# Side-chain replacements in a minibinder against FlgB

The target is the flagellar basal body rod protein FlgB from Parvularculaceae.

Target sequence: MFTDLKILHTASLLARHSVQRHSLVAENIANADTPGYKAKDLEPFAEAFAKSERAQMDARASGFAQQAFHAQKIETGGIASPDGNTVSLEDQMTRSTASVRDHETALTVYSKALAMMRATLGNRG

Starting binder sequence: SSSKKEEALEKLKEYLERFKEENEELLMELEEGLEEVDEALEDVDDGDGGRKDILAVIRPGIETIIPFVKEDIEEIEEALA

Here is the predicted structure of the unmutated complex.
């Protein structure tokens, strides 16, 4: 019974992770000229999801509403420019592209799960 | 350096606008799905407890996700501002 809700929940968290990751990429690019700035990314979704699932193994029904999912920011590393900045625009655009793919994947899975739920509703026909 | 940064930011803006549109469409589908569930619950006879039980599980699932999608849209709007 809850398996369909679990898939929907997972897809919504992946979409959220992708949006947050993309916003962080934008922040890195905006600071590509900032001396000493260290580029950041989010921890991989699989790790953040596993942590979130362990934290929410109690039976709280409203766990989604409380924004329990939180992916940690991590430094990407990389070669520092002479001013200490580690932002690579090329690397950031690659990360942005990956974020777009993850977002599209999440929405596709979500749309398919929602379609299955609508089929359960029937057409009253 | 400055020209490449501005080009990258413009591409990111395009992606964020696409994310926003996709999330707005998803929100509309969720709200429509909630209405469909409510209509189906009104049509369920007292003798159809199995379907009623399934719909009673589905409704909270949709209701729980709507605030997350709304928050994501707001975060995208702030990033675009």
């Amino acid at each position: 019974m809850f398996t369909d809700l679990k898939i929907l929940h997972t897809a919504s968290l992946l979409a959220r992770h992708s949006v947050q990751r993309h916003s962080l990429v934008a922040e890195n690019i905006a600071n590509a000229d900032t001396p000493g700035y260290k580029a950041k990314d989010l921890e991989p979704f699989a790790e953040a999801f596993a942590k979130s699932e362990r934290a929410q193994m109690d039976a709280r029904a409203s766990g989604f509403a409380q924004q329990a999912f939180h992916a940690q920011k991590i430094e990407t590393g990389g070669i520092a420019s002479p001013d200490g900045n580690t932002v690579s625009l090329e690397d950031q655009m690659t990360r942005s592209t990956a974020s777009v793919r993850d977002h599209e994947t999440a929405l596709t899975v979500y749309s398919k799960a929602l379609a299955m739920m609508r089929a359960t509703l029937g057409n009253r026909g | 350096s400055s020209s490449k940064k501005e080009e990258a930011l413009e591409k990111l803006k395009e992606y964020l606008e696409r994310f926003k549109e996709e999330n707005e469409e998803l929100l509309m589908e969720l709200e429509e799905g909630l209405e469909e569930v409510d209509e189906a619950l009104e049509d369920v006879d007292d003798g159809d407890g199995g379907r009623k039980d399934i719909l009673a599980v589905i409704r909270p699932g949709i209701e729980t996700i709507i605030p997350f999608v709304k928050e994501d849209i707001e975060e995208i709007e702030e990033a675009l501002a």

All structures and outcomes below come from a structural model, so they are plausible predictions that no experiment has verified.

## The two binder helices

L16I+L26E is disfavored by the calculation relative to the starting design. Both replacements lie in binder helix 1, one adding a β-branched side chain and the other a negative charge. Neither design docks reliably, so contacts cannot explain the difference.

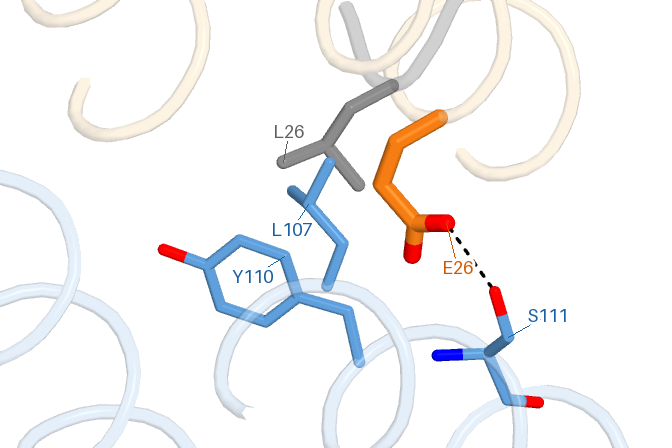
L26E near target Leu107, Tyr110 and Ser111, with the old side chain in gray, the new one in orange and target residues in blue. These views use one predicted model apiece and draw its polar contacts as dashes; only those that persist from model to model count as bonds in the text.

Y15Q+I65M is strongly favored over the starting design and becomes the current lead. A defined interface now appears. Gln15 in helix 1 hydrogen-bonds to target His22 and lies against it and Val100, while Met65 in helix 2 rests on target Tyr110. An amide suits a histidine partner, and flexible methionine fits well against aromatic rings, but their contributions cannot be separated.

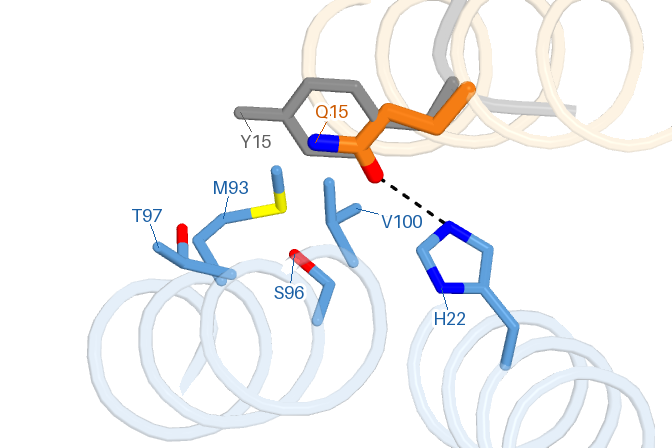
Y15Q with target His22, Met93, Ser96, Thr97 and Val100.

## The start of helix 1

The calculation disfavors K5P against the current lead. Binder Lys5 lies along target Ile29 and Ala30, hydrogen-bonds to the Ala30 backbone and forms a salt bridge with Asp33. Proline offers neither a charge nor a hydrogen-bond donor and touches only target Leu89. Distant contacts also shift, but the lost polar anchor is the likeliest cause.

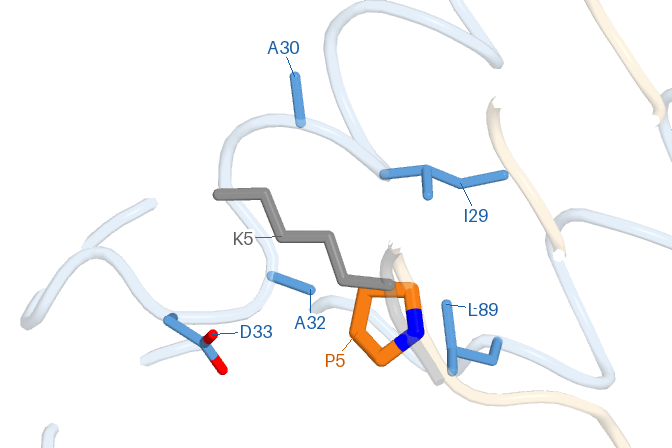
K5P with target Ile29, Ala30, Ala32, Asp33 and Leu89.

K5P+E29D is also disfavored. Pro5 again trades the lysine's contacts for target Leu89. Binder Glu29 only grazes target Ser111, Leu114 and Arg118, and the shorter aspartate grazes just Leu114 and Arg118. Since K5P is unfavorable alone, the effect of E29D remains unclear.

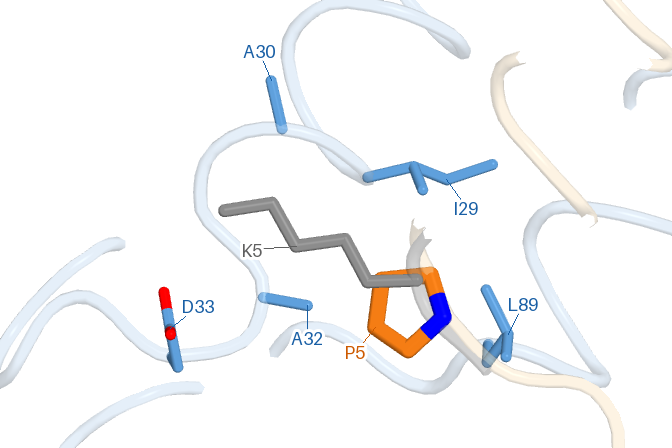
K5P, from K5P+E29D, with target Ile29, Ala30, Ala32, Asp33 and Leu89.

## Nonpolar and charged sites along the helices

I62N is strongly disfavored by the calculation. Ile62 in binder helix 2 makes only marginal contact with target Met117, yet with asparagine the model no longer places the binder confidently. That contact hardly explains so large an effect; a polar residue here may instead disturb the binder's own hydrophobic packing.

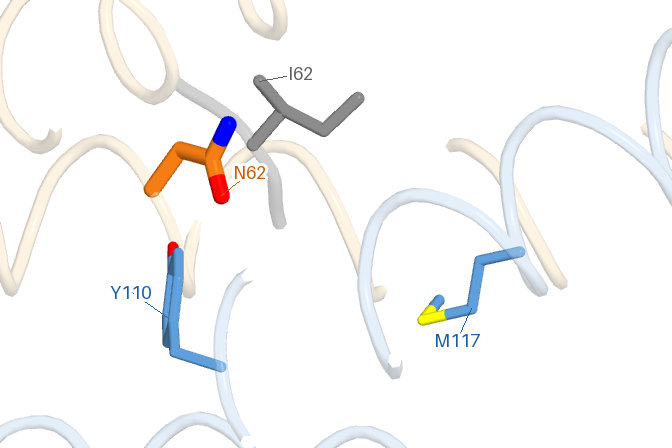
I62N with target Tyr110 and Met117.

The calculation also strongly disfavors A8V+E32Y. In the current lead, binder Ala8 sits against target Ile29 and binder Glu32 pairs with target Arg118, whereas the variant has no reliable docking position. Valine may crowd a tight site, and tyrosine cannot form the salt bridge, so either replacement could be responsible.

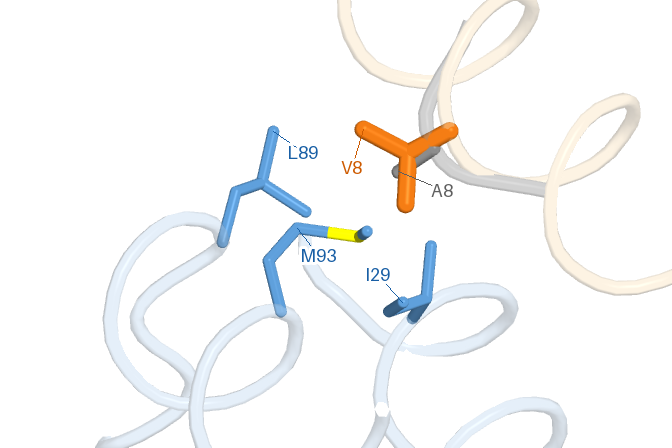
A8V with target Ile29, Leu89 and Met93.

E36Q+E71S is heavily disfavored as well. Glu36 in helix 1 forms a salt bridge with target Arg118, and Glu71 in helix 2 forms one with target Arg16. Their neutral substitutes barely reach these arginines. Although some contacts appear elsewhere, the result suggests that at least one of these charge pairs matters.

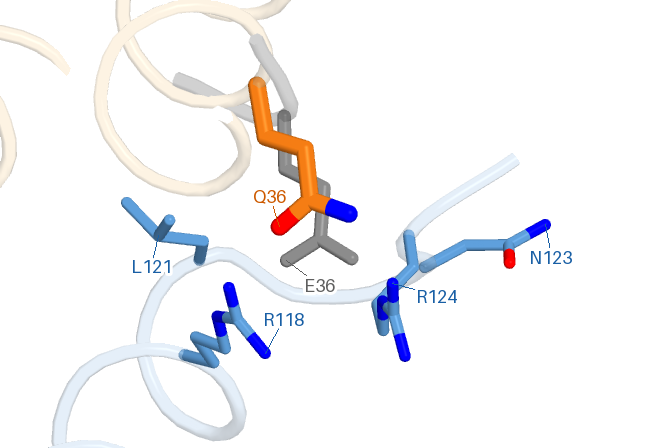
E36Q with target Arg118, Leu121, Asn123 and Arg124.

E22R is favored by the calculation and becomes the current lead. Binder Glu22 hydrogen-bonds to target His103 and touches Leu107, but sits close to the like-charged Glu104. Arginine gives up His103, keeps Leu107 and forms a salt bridge with Glu104. Exchanging repulsion for attraction probably accounts for the gain.

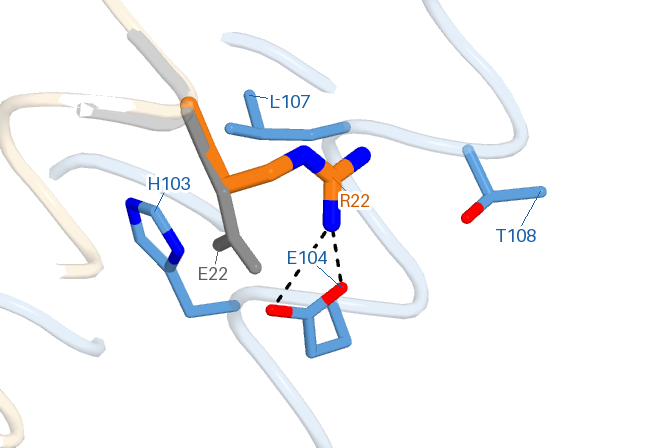
E22R with target His103, Glu104, Leu107 and Thr108.

## The middle of helix 1

The calculation is essentially indifferent to L12A+L26V, and the current lead stays. Binder Leu12 spans target His22, Val25, Ala26, Ile29 and Met93, whereas alanine reaches only Ala26. Binder Val26 keeps the leucine's contact with target Tyr110 and adds Leu107. A loss at one site may offset a gain at the other.

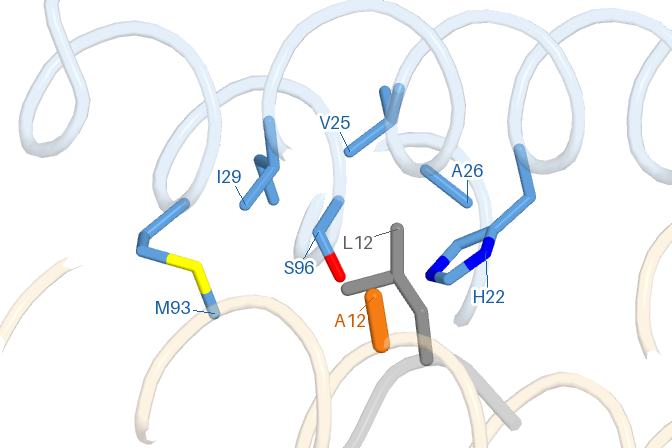
L12A with target His22, Val25, Ala26, Ile29, Met93 and Ser96.

K13R+L26V is favored and is carried forward as the current lead. Neither lysine nor arginine at binder position 13 touches the target consistently. Val26 again adds target Leu107 to the Tyr110 contact, suggesting that a compact nonpolar side chain suits this patch. It is the more visible explanation, although neither replacement is tested alone.

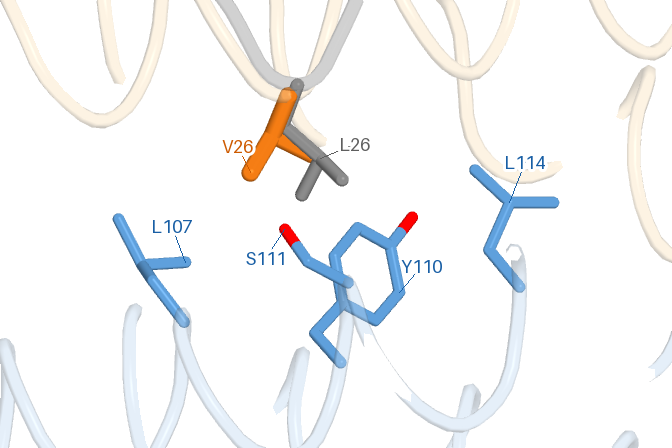
L26V with target Leu107, Tyr110, Ser111 and Leu114.

## The helix ends and the Tyr110 patch

K4P+I76V is disfavored by the calculation. At binder position 4, lysine and proline alike only brush target Leu89. Near the end of helix 2, Val76 retains the isoleucine's contact with target Val19, while binder Leu12 loses target Ser96. These small changes do not identify a cause.

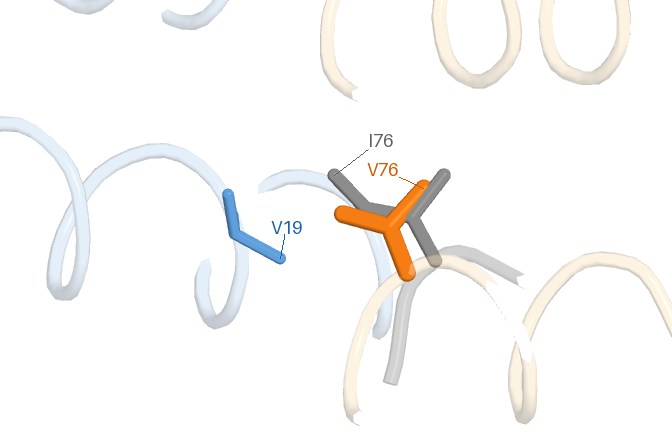
I76V with target Val19.

The calculation disfavors K5P+V57S too. Pro5 forfeits the bonds to target Ala30 and Asp33 and only skims Ile29 and Leu89. In helix 2, Ser57 still meets target Phe2, though it offers the ring less nonpolar surface than valine does. The proline could suffice to explain the result.

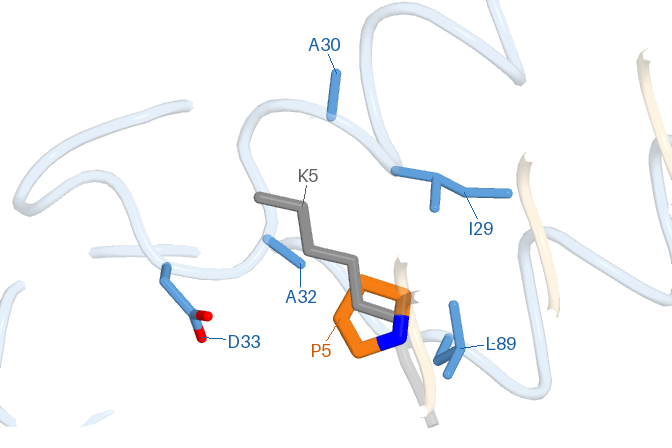
K5P, from K5P+V57S, with target Ile29, Ala30, Ala32, Asp33 and Leu89.

L30A is disfavored against the current lead. Leu30 in helix 1 covers target Tyr110 and Leu114, but alanine reaches only Leu114. Binder Met65 gains contact with Leu114, while binder Val57 and Ile58 lose target Phe2 and Met1, respectively. The site appears to need a longer hydrophobic side chain.

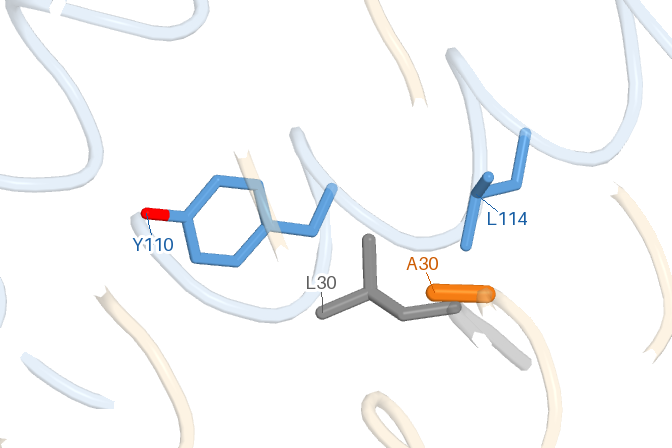
L30A with target Tyr110 and Leu114.

## Around target His22 and the flanking sites

The calculation strongly disfavors F19N+I62F. Binder Phe19 nestles among target Val19, His22, Val100 and His103; asparagine hydrogen-bonds to both histidines but abandons the valines. Binder Phe62 extends the isoleucine's contact with target Leu114 to Arg118 and Leu121, while binder Leu12 loses Ile29, Met93 and Ser96 on the target. Lost nonpolar packing, crowding by the new ring, or both may outweigh the added contacts.

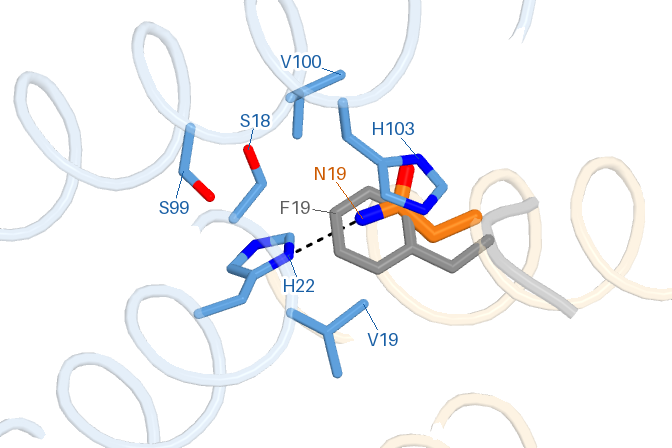
F19N with target Ser18, Val19, His22, Ser99, Val100 and His103.

Q15F+E75Q is disfavored. Binder Phe15 still lies against target His22 and Val100, but its ring cannot make the glutamine's hydrogen bond. In helix 2, Gln75 loses the glutamate's faint contacts with target Val19, Gln20 and Ser23. With the earlier tyrosine result, this hints that position 15 prefers an amide to a ring, though both comparisons involve a second replacement.

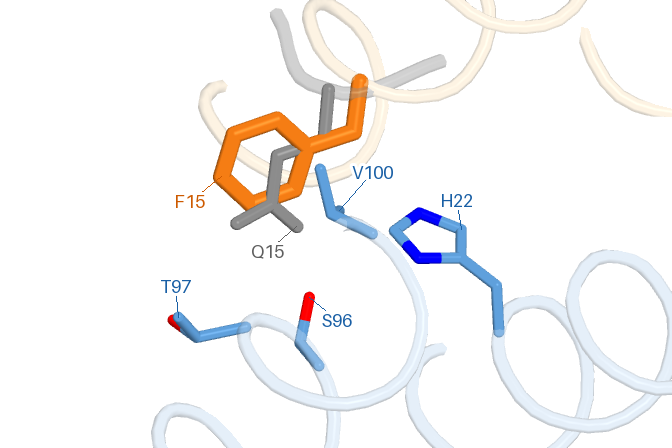
Q15F with target His22, Ser96, Thr97 and Val100.

On its own, I76V is disfavored by the calculation, so it could account for the K4P+I76V outcome. Both side chains touch target Val19, and binder Leu12 again loses target Ser96. The extra carbon of isoleucine may fill the site better, but the contacts offer little explanation.

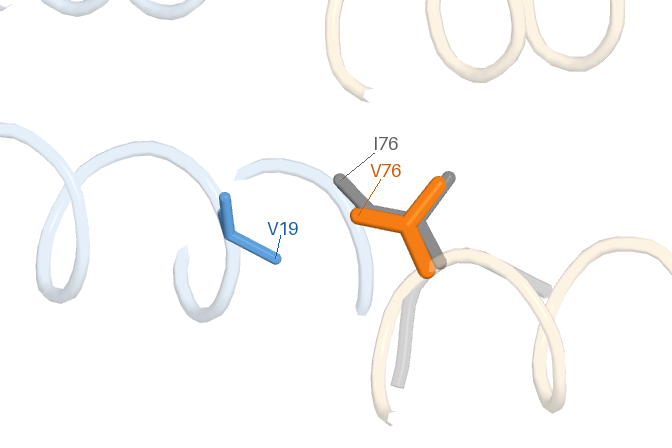
I76V as a single replacement, with target Val19.

Applied alone to the current lead, K5P is again disfavored. Proline merely grazes target Ile29, Ala32 and Leu89, and binder Ala8 loses target Met93. Binder Leu9 gains target Ala26 and Ala30, which apparently does not compensate for the lysine's salt bridge and hydrogen bond.

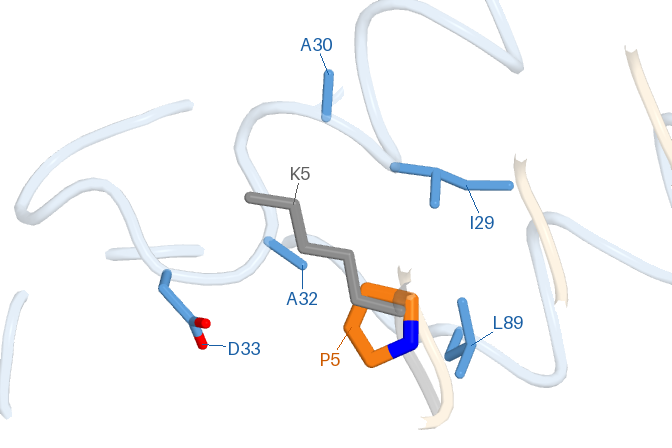
K5P as a single replacement, with target Ile29, Ala30, Ala32, Asp33 and Leu89.

## The Leu121 and Ile29 patches

V37F is neither favored nor disfavored by the calculation and is not kept. In helix 1, Val37 touches target Leu121, and phenylalanine also reaches Met117, Arg118 and Gly122. Binder Arg51 and Ile54 gain contacts nearby, but binder Ile62 loses target Leu114. Wider contact brings no net predicted benefit here.

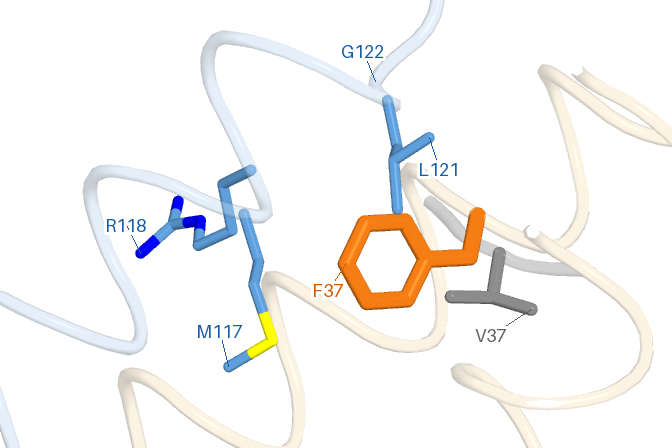
V37F with target Met117, Arg118, Leu121 and Gly122.

L12I leaves the calculated outcome about the same, so the current lead stands. Isoleucine preserves the binder's contacts with target Val25, Ala26, Ile29 and Met93 while releasing His22 and Ser96. This mostly nonpolar patch seems to accept either isomer.

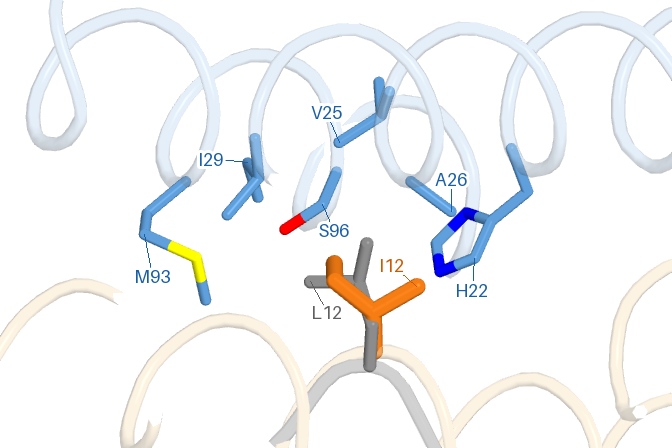
L12I with target His22, Val25, Ala26, Ile29, Met93 and Ser96.

## The complete interface

The best design overall carries K13R+Y15Q+E22R+L26V+I65M. The calculation strongly favors it over the start and predicts its interface with confidence.

Final binder sequence: SSSKKEEALEKLREQLERFKERNEEVLMELEEGLEEVDEALEDVDDGDGGRKDILAVIRPGIETMIPFVKEDIEEIEEALA

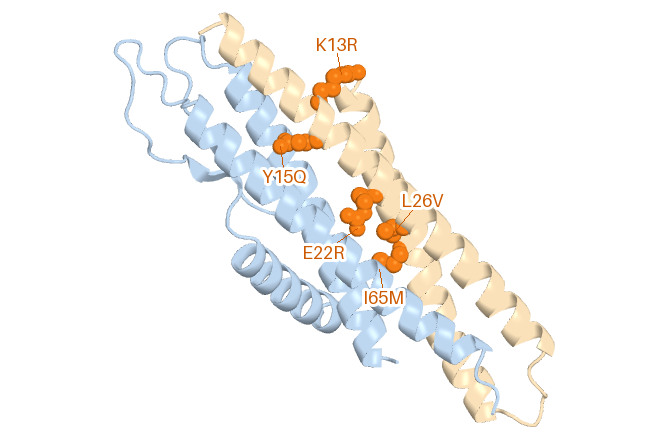
The final complex, with the target in pale blue, the binder in pale orange and side chains that differ from the start as orange spheres.

The predictions favor a binder whose first helix lays nonpolar side chains along FlgB. Leucine or isoleucine at position 12 covers the target's Val25, Ile29 and Met93 patch, and Phe19 meets target Val19 and Val100. Binder Val26, Leu30, Ile62 and Met65 together cover target Leu107, Tyr110 and Leu114, while binder Ile76 also rests on Val19.

The favored polar residues complement their neighbors. Binder Lys5 pairs with target Asp33, and binder Gln15 hydrogen-bonds to target His22. Binder Glu32 and Glu36 meet target Arg118, while binder Glu71 and Asp72 meet target Arg16. Near target Glu104, positive charge is preferred: in the final model binder Arg18 holds that salt bridge, with Arg22 lying against target Leu107.

Single replacements argue against proline at binder position 5, glutamate at 22, asparagine at 62, and shortening Leu30 or Ile76. Paired replacements suggest, less certainly, keeping Ala8 small, avoiding a ring at 15, retaining the ring at 19 and preserving the acids that face the target's arginines. Extra bulk at position 37 offers no predicted advantage.